Side-chain changes in a nanobody against Arabidopsis LIP1

The target was triacylglycerol lipase 1 (LIP1) from Arabidopsis thaliana.

Target sequence: SHLLHGSPVNSLCADLIHPANYSCTEHSIQTKDGYILALQRVASLGPRLQSGPPVLLQHGLFMAGDVWFLNSPKESLGFILADHGFDVWVGNVRGTRYSYGHVTLSDTDKEFWDWSWQDLAMYDLAEMIQYLYSISNSKIFLVGHSQGTIMSFAALTQPHVAEMVEAAALLCPISYLDHVTAPLVERMVFMHLDQMVVALGLHQINFRSDMLVKLVDSLCEGHMDCTDFLTSITGTNCCFNASKIEYYLDYEPHPSSVKNIRHLFQMIRKGTFAQYDYGYFKNLRTYGLSKPPEFILSHIPASLPMWMGYGGTDGLADVTDVEHTLAELPSSPELLYLEDYGHIDFVLGSSAKEDVYKHMIQFFRAKVKSSSW

Starting nanobody: EVQLLESGGGLVQPGGSLRLSCAASGFTFSLHWMSWVRQAPGKGPEWVSGIDDSGDYEFYADSVKGRFTISRDNSKNTLYLQMNSLRAEDTAVYYCAKEGYSHWGEMDHRGQGTLVTVSS

The two are predicted to dock like this:
Amino acid sequence: SHLLHGSPVNSLCADLIHPANYSCTEHSIQTKDGYILALQRVASLGPRLQSGPPVLLQHGLFMAGDVWFLNSPKESLGFILADHGFDVWVGNVRGTRYSYGHVTLSDTDKEFWDWSWQDLAMYDLAEMIQYLYSISNSKIFLVGHSQGTIMSFAALTQPHVAEMVEAAALLCPISYLDHVTAPLVERMVFMHLDQMVVALGLHQINFRSDMLVKLVDSLCEGHMDCTDFLTSITGTNCCFNASKIEYYLDYEPHPSSVKNIRHLFQMIRKGTFAQYDYGYFKNLRTYGLSKPPEFILSHIPASLPMWMGYGGTDGLADVTDVEHTLAELPSSPELLYLEDYGHIDFVLGSSAKEDVYKHMIQFFRAKVKSSSW
Amino acid sequence: EVQLLESGGGLVQPGGSLRLSCAASGFTFSLHWMSWVRQAPGKGPEWVSGIDDSGDYEFYADSVKGRFTISRDNSKNTLYLQMNSLRAEDTAVYYCAKEGYSHWGEMDHRGQGTLVTVSS
Repeated sequence: SHLLHGSPVNSLCADLIHPANYSCTEHSIQTKDGYILALQRVASLGPRLQSGPPVLLQHGLFMAGDVWFLNSPKESLGFILADHGFDVWVGNVRGTRYSYGHVTLSDTDKEFWDWSWQDLAMYDLAEMIQYLYSISNSKIFLVGHSQGTIMSFAALTQPHVAEMVEAAALLCPISYLDHVTAPLVERMVFMHLDQMVVALGLHQINFRSDMLVKLVDSLCEGHMDCTDFLTSITGTNCCFNASKIEYYLDYEPHPSSVKNIRHLFQMIRKGTFAQYDYGYFKNLRTYGLSKPPEFILSHIPASLPMWMGYGGTDGLADVTDVEHTLAELPSSPELLYLEDYGHIDFVLGSSAKEDVYKHMIQFFRAKVKSSSW
Repeated sequence: EVQLLESGGGLVQPGGSLRLSCAASGFTFSLHWMSWVRQAPGKGPEWVSGIDDSGDYEFYADSVKGRFTISRDNSKNTLYLQMNSLRAEDTAVYYCAKEGYSHWGEMDHRGQGTLVTVSS
């Protein structure tokens, strides 16, 4: 079973969720542009069947649905939500190892990778929300982390999506990237590494190749601490167990498209929250405009309750950019600011149950209770 | 068989404090989520606060957050609501409510209530 190549068949239910004694079923949807996306539906096996509202967990860049289940059931948000009776749904965007299929394309085709986070918002996330809404006949609670929050902000500007969402909880919220402080990210953007990768003919970023795995392992055992590398790309993380990094690497990172990385670098260079910039003439052909259309945060309904958790040492979702986002939102979200928390602490931190998830669950449950009366 | 008996209500001035209690019997208290619900004269019921079976998670309506504290003592089968900084709009009959088998919004039993009046 460990020797399968060329046809990635993974089951998050079988690998992480069933062994922890939770109910889990595998589901799939097909996006309008042909991608086959995996979702998992997770519930506690306790004496109570789930009867709470559906919650969709939307992972960030280079992650997938596994991130919500990599720690113990008492530490992992996915398990914790299930234990609280939520109807937990786990989303996996196109290109991750759980969502590696297309109706006509193979992952070796360049066209399979011709997408960025805007497509993840407009197709993947929007259609996952629609699927959950249709099954549950109720509005969805949405959780996003990092790129999952970029996708959430963009999707929620669309009235038909926002109408299906009861409340959103956004961890490390991003709509602007003007003030990224992670040193290696800054250097890669300055050196135009995204352009160099395209020039080399690459269409995906896949860190799990045998060569890359050996290189990462060598760096961790040689002269570079894996914690130091993680710090260089995310900022300082106070609170996850660094001794578990080798375990996390069995599951993460997951692939993403080169175009998606380029789109994120455009946000950093230009300070925009906008569709992909193809350049003047192709923008005119694609959008009818010389510059890409922007996503307008004030189009998110003021009536949509929002909760945000963010950290003072996060080198990607910088406090200054979070404040910029807050100034443009049509209403004031409930905020949880943790001075010492970094980007990864919000999903893998051993203290995150007490420091973060307890507050998120209190927010969600109060919204359910208040709206039911 | 399920019985919920509220106590501790009374007349209090604005800015004052009151502590409500609810003695529970007829079910395994430590396995059920509990809530406080209030009903002001001429209005429908309003959920105020909730607490999970172990007391780890406390939930509050926006109108009372920061002023009210819910707690429970499973060894005494008792639910509490500490109400501080009371306002005239807190005037209501307060009910202790047991959440049903589904701990999401369905309350299958409540007590007779205890009246809280906040008035100068």

All structures and outcomes described here came from computed predictions, not from measurements.

1. The starting nanobody, numbered sequentially along its chain, was the first template, meaning the best design so far. F59N/Y101W changed its CDR2 residue F59, which lay against target I361, Q362 and R365, and its CDR3 residue Y101, which touched target P47. For this pair, the model expected binding to fall. The variant could not be placed reliably, so neither change could be singled out.

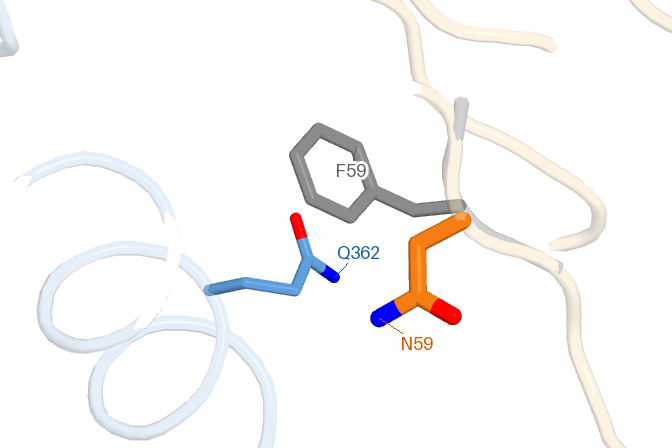
F59N near target Q362, with the old binder overlaid on the new pose, the old side chain gray, the new one orange and the target blue. Only one of the repeated predictions is pictured each time, with dashes for its possible hydrogen bonds; a bond that most other predictions lack is treated as absent in the text.

2. E99D/G105Y altered CDR3, where E99 formed a salt bridge with target R365 and G105 had no steady contact. Predicted binding trailed that of the template. No dependable pose emerged, so a shorter acid missing its partner, or a tyrosine straining the loop, remained only possibilities.

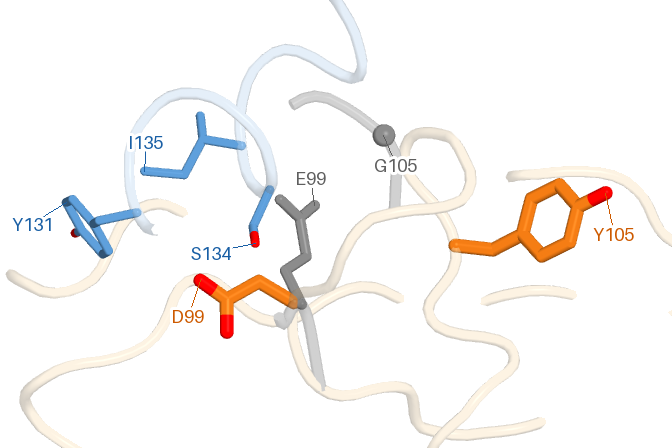
E99D/G105Y with target Y131, S134 and I135, the old binder overlaid on the new pose.

3. E58N/F59W changed two CDR2 neighbors: E58, whose backbone hydrogen-bonded to target Q362, and F59, on the same target helix. Predicted affinity rose sharply, and this variant became the template. N58 kept the backbone bond, while W59 covered target Q362, R365 and A366. Binder Y57 gained a hydrogen bond to target H84, although the E99 salt bridge was lost. The larger ring may have fitted the helix better, or removing the charge may have helped.

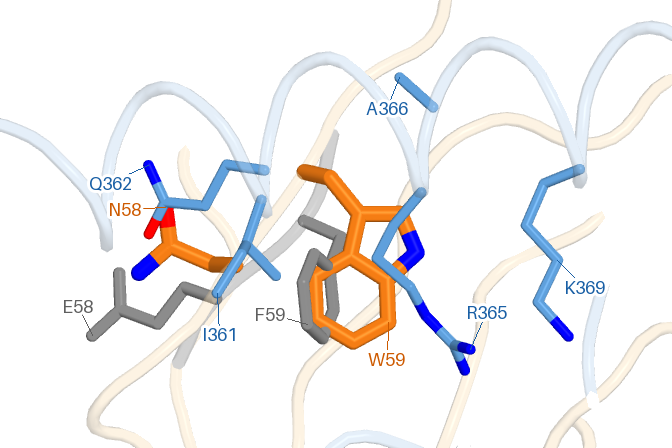
E58N/F59W beside target I361, Q362, R365, A366 and K369.

4. N58L/S102N replaced N58, bonded through its backbone to target Q362, and CDR3 residue S102, which had no regular partner. With both in place, modelled binding was weaker than for the template. L58 kept the bond and N102 reached target L49, but binder W47 and W59 lost contact with target A366 and Q362, respectively. The new loop contact may have come at the expense of helix packing.

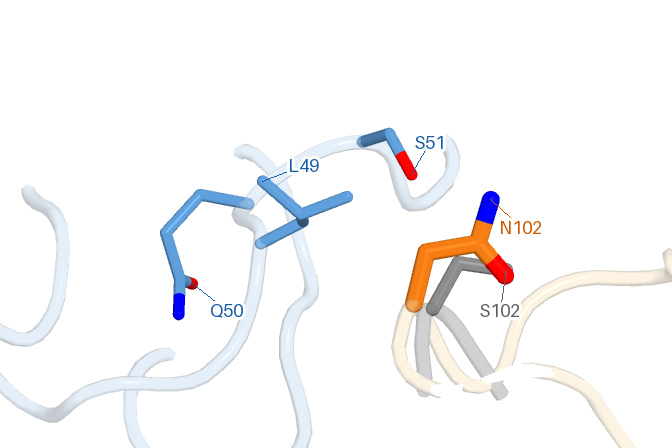
S102N beside target L49, Q50 and S51.

5. N58E/M107N returned glutamate to the position bonded to target Q362 and replaced CDR3 residue M107, which rested on target W373. The model expected binding to fall steeply. It found no trustworthy pose, though a short polar amide was plausibly a poor substitute for methionine against an aromatic ring.

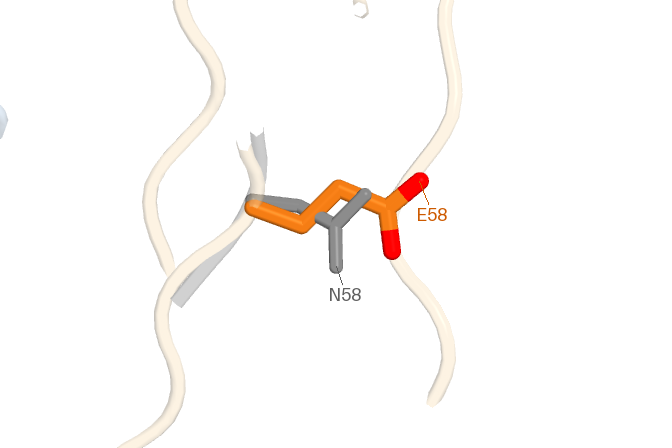
N58E, with the old binder overlaid on the new pose and no target residue close enough to draw.

6. N58E/M107Q changed the same partners of target Q362 and W373, using an amide closer to methionine in length. Computed binding fell far behind that of the template. The pose was again uncertain, so extra length offered no rescue. Both variants combined E58 with a polar residue at 107, and either feature could have been responsible.

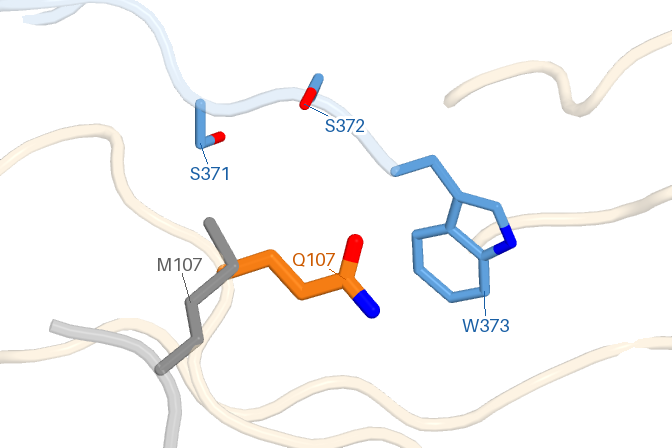
M107Q beside target S371, S372 and W373.

7. W33Y/W104S replaced two tryptophans. W33 in CDR1 lay against target R365, and W104 in CDR3 nestled among target G52, P53, G85, F86, R365 and V368. Predicted affinity fell. Y33 kept its packing and added a hydrogen bond to target H84, but S104 only grazed its surroundings. Leaving that largely nonpolar site unfilled was the likelier cause.

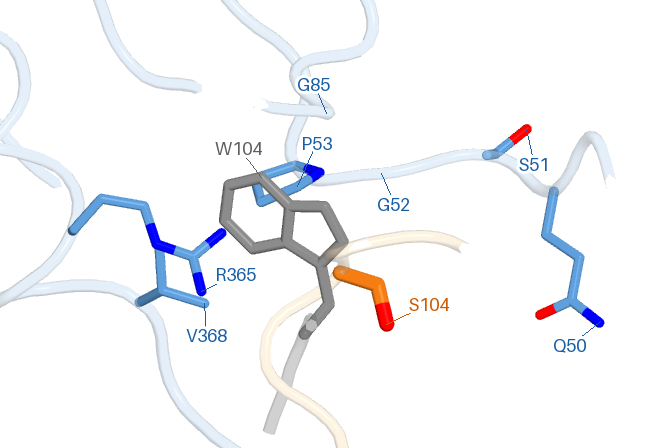
W104S among target S51, G52, P53, G85, R365 and V368.

8. W33Q/W59E removed two rings that touched target R365, with W59 also covering target Q362 and A366. With these changes, modelled binding was far weaker than for the template. No reliable pose was available to explain this, but flexible polar side chains probably could not replace the flat surfaces that suit an arginine.

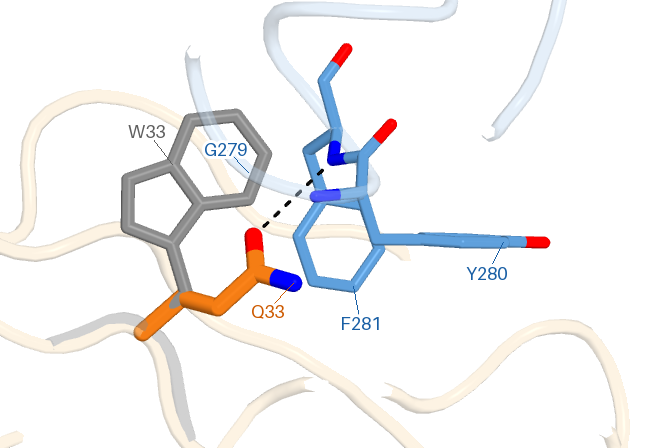
W33Q with target G279, Y280 and F281, the old binder overlaid on the new pose.

9. L31D/W33Y altered CDR1, where the L31 backbone hydrogen-bonded to target R48 and W33 touched target R365. The model expected binding to rise, and the variant became the template. Y33 retained the packing, D31 made no consistent contact, and binder E99 regained its salt bridge to target R365. An acid may have suited the basic surroundings, but neither change was tested alone. The result also suggested that W104S had caused the decline in variant 7.

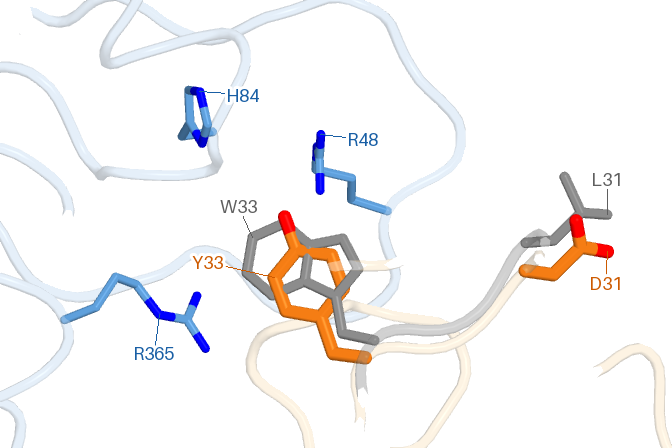
L31D/W33Y beside target R48, H84 and R365.

10. S35E put an acid at a CDR1 position where serine had no lasting target contact. Predicted binding resembled that of the template, which was kept. E35 formed a salt bridge with target K369, binder W47 also touched that lysine, and binder E99 switched to it from target R365. Binder Y57 lost its packing against target Q362, perhaps offsetting the gains.

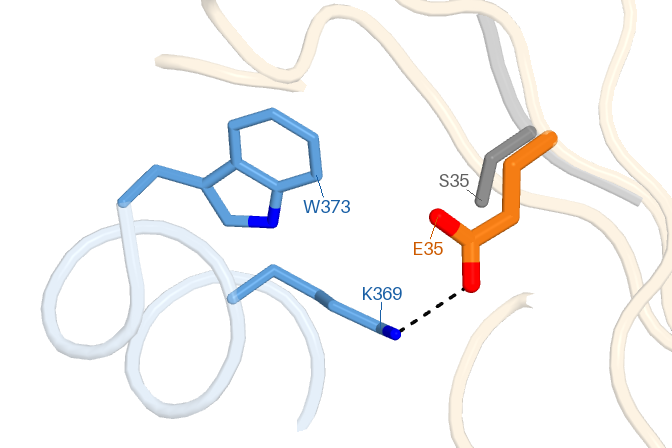
S35E beside target K369 and W373.

11. S35D replaced the same unengaged serine with a shorter acid. Predicted affinity rose, making this variant the template. D35 also paired with target K369, and binder W47 and E99 responded as before. This time binder Y57 kept its packing, and binder H103 hydrogen-bonded to the backbone of target D83. Being one carbon shorter, aspartate probably supplied the charge with less disturbance to the fit.

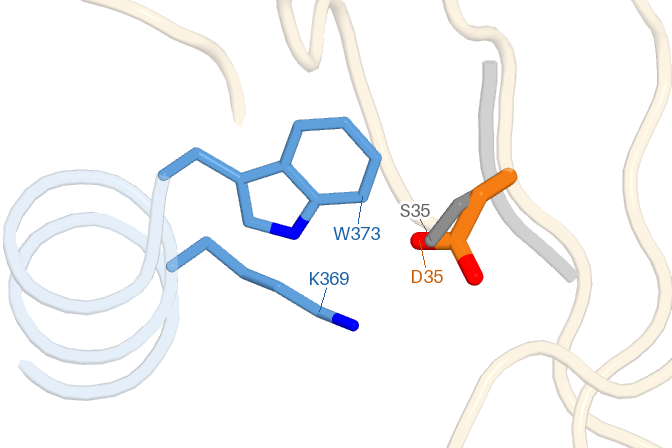
S35D beside target K369 and W373.

12. W59N removed the CDR2 ring spanning target Q362, R365 and A366. With it in place, computed binding was weaker than for the template. N59 still touched target Q362 and A366 but no longer R365, and binder Y57 lost contact with target Q362. New contacts with target R48 and Q50 did not compensate, suggesting that broad coverage of the helix mattered more.

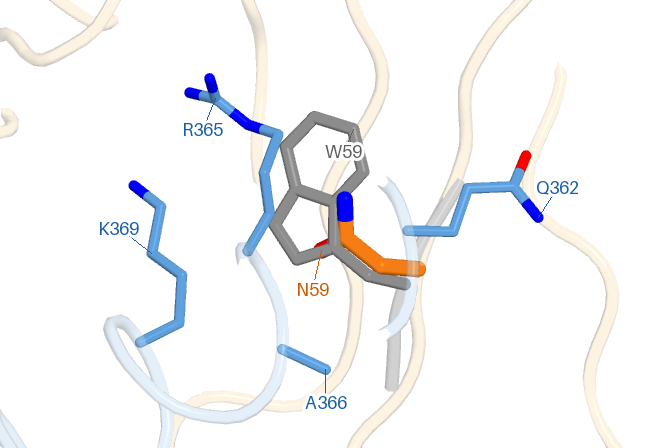
W59N beside target Q362, R365, A366 and K369.

13. Y101E/W104V altered CDR3. Y101 leaned on target R48, while W104 filled its site and hydrogen-bonded to the backbone of target H84. Predicted affinity fell. E101 still touched target R48 and added a backbone bond to target L49. V104 lost the hydrogen bond and the contacts with target S51, F86 and V368, and the salt bridge from binder D35 also disappeared. Valine was probably too small, although its effect was not isolated.

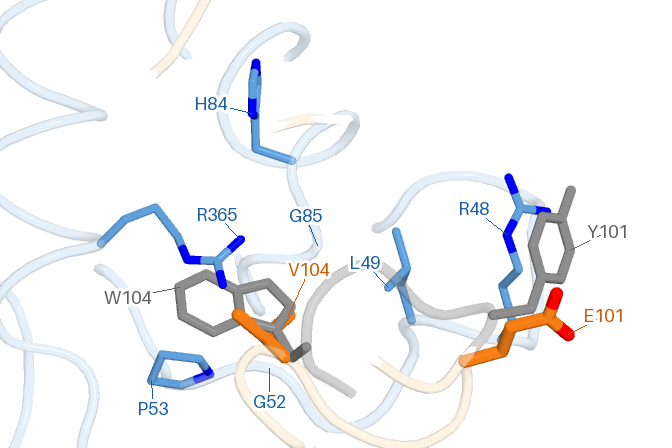
Y101E/W104V among target R48, L49, G52, P53, H84, G85 and R365.

14. W104E changed only the tryptophan lodged between the target's loops and helix. Modelled binding trailed far behind that of the template. E104 touched only target S51, binder Y33 came away from target R365, and binder D31 and D53 lost their bonds to target R48. Despite the nearby arginine, this site apparently needed a large ring more than a negative charge.

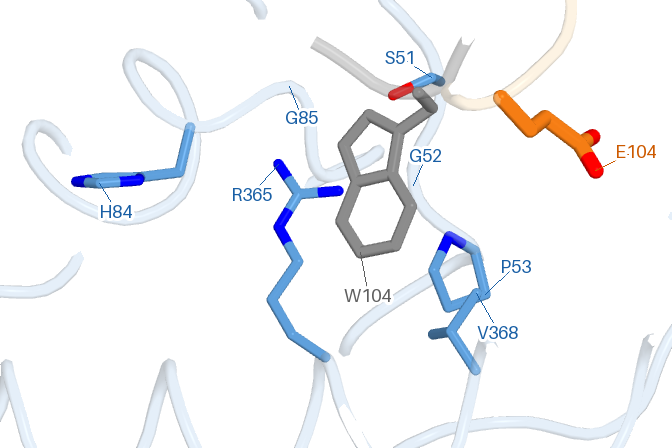
W104E among target S51, G52, P53, H84, G85, R365 and V368.

Variant 11 was the best design overall. It carried L31D/W33Y/S35D/E58N/F59W and was predicted to bind far better than the start, with a confidently modelled interface.

Final nanobody: EVQLLESGGGLVQPGGSLRLSCAASGFTFSDHYMDWVRQAPGKGPEWVSGIDDSGDYNWYADSVKGRFTISRDNSKNTLYLQMNSLRAEDTAVYYCAKEGYSHWGEMDHRGQGTLVTVSS

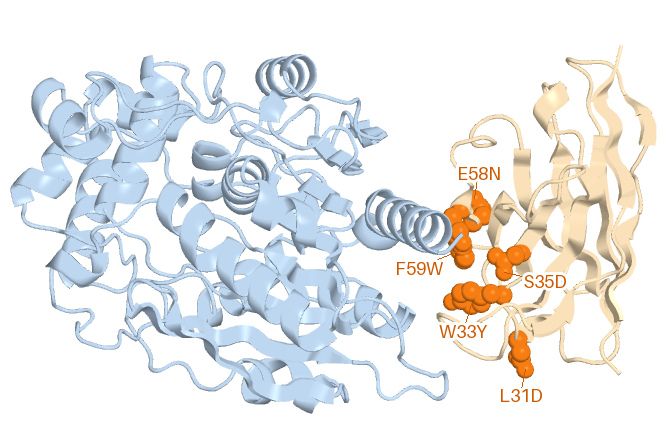
The final complex, with the target pale blue, the binder pale orange and side chains that differ from the start as orange spheres.

The predictions favored large aromatic side chains at two binder positions: W104, between the target loops around P53 and F86 and the helix bearing R365, and W59, along that helix. They also favored a short acid at binder position 35 facing target K369, where glutamate brought no net gain. Support for binder D31, Y33 against target R365, N58, and M107 against target W373 came only from paired changes. The predictions argued against small or acidic residues at 104 and a small polar residue at 59, and less certainly against glutamate at 58 and amides at 107.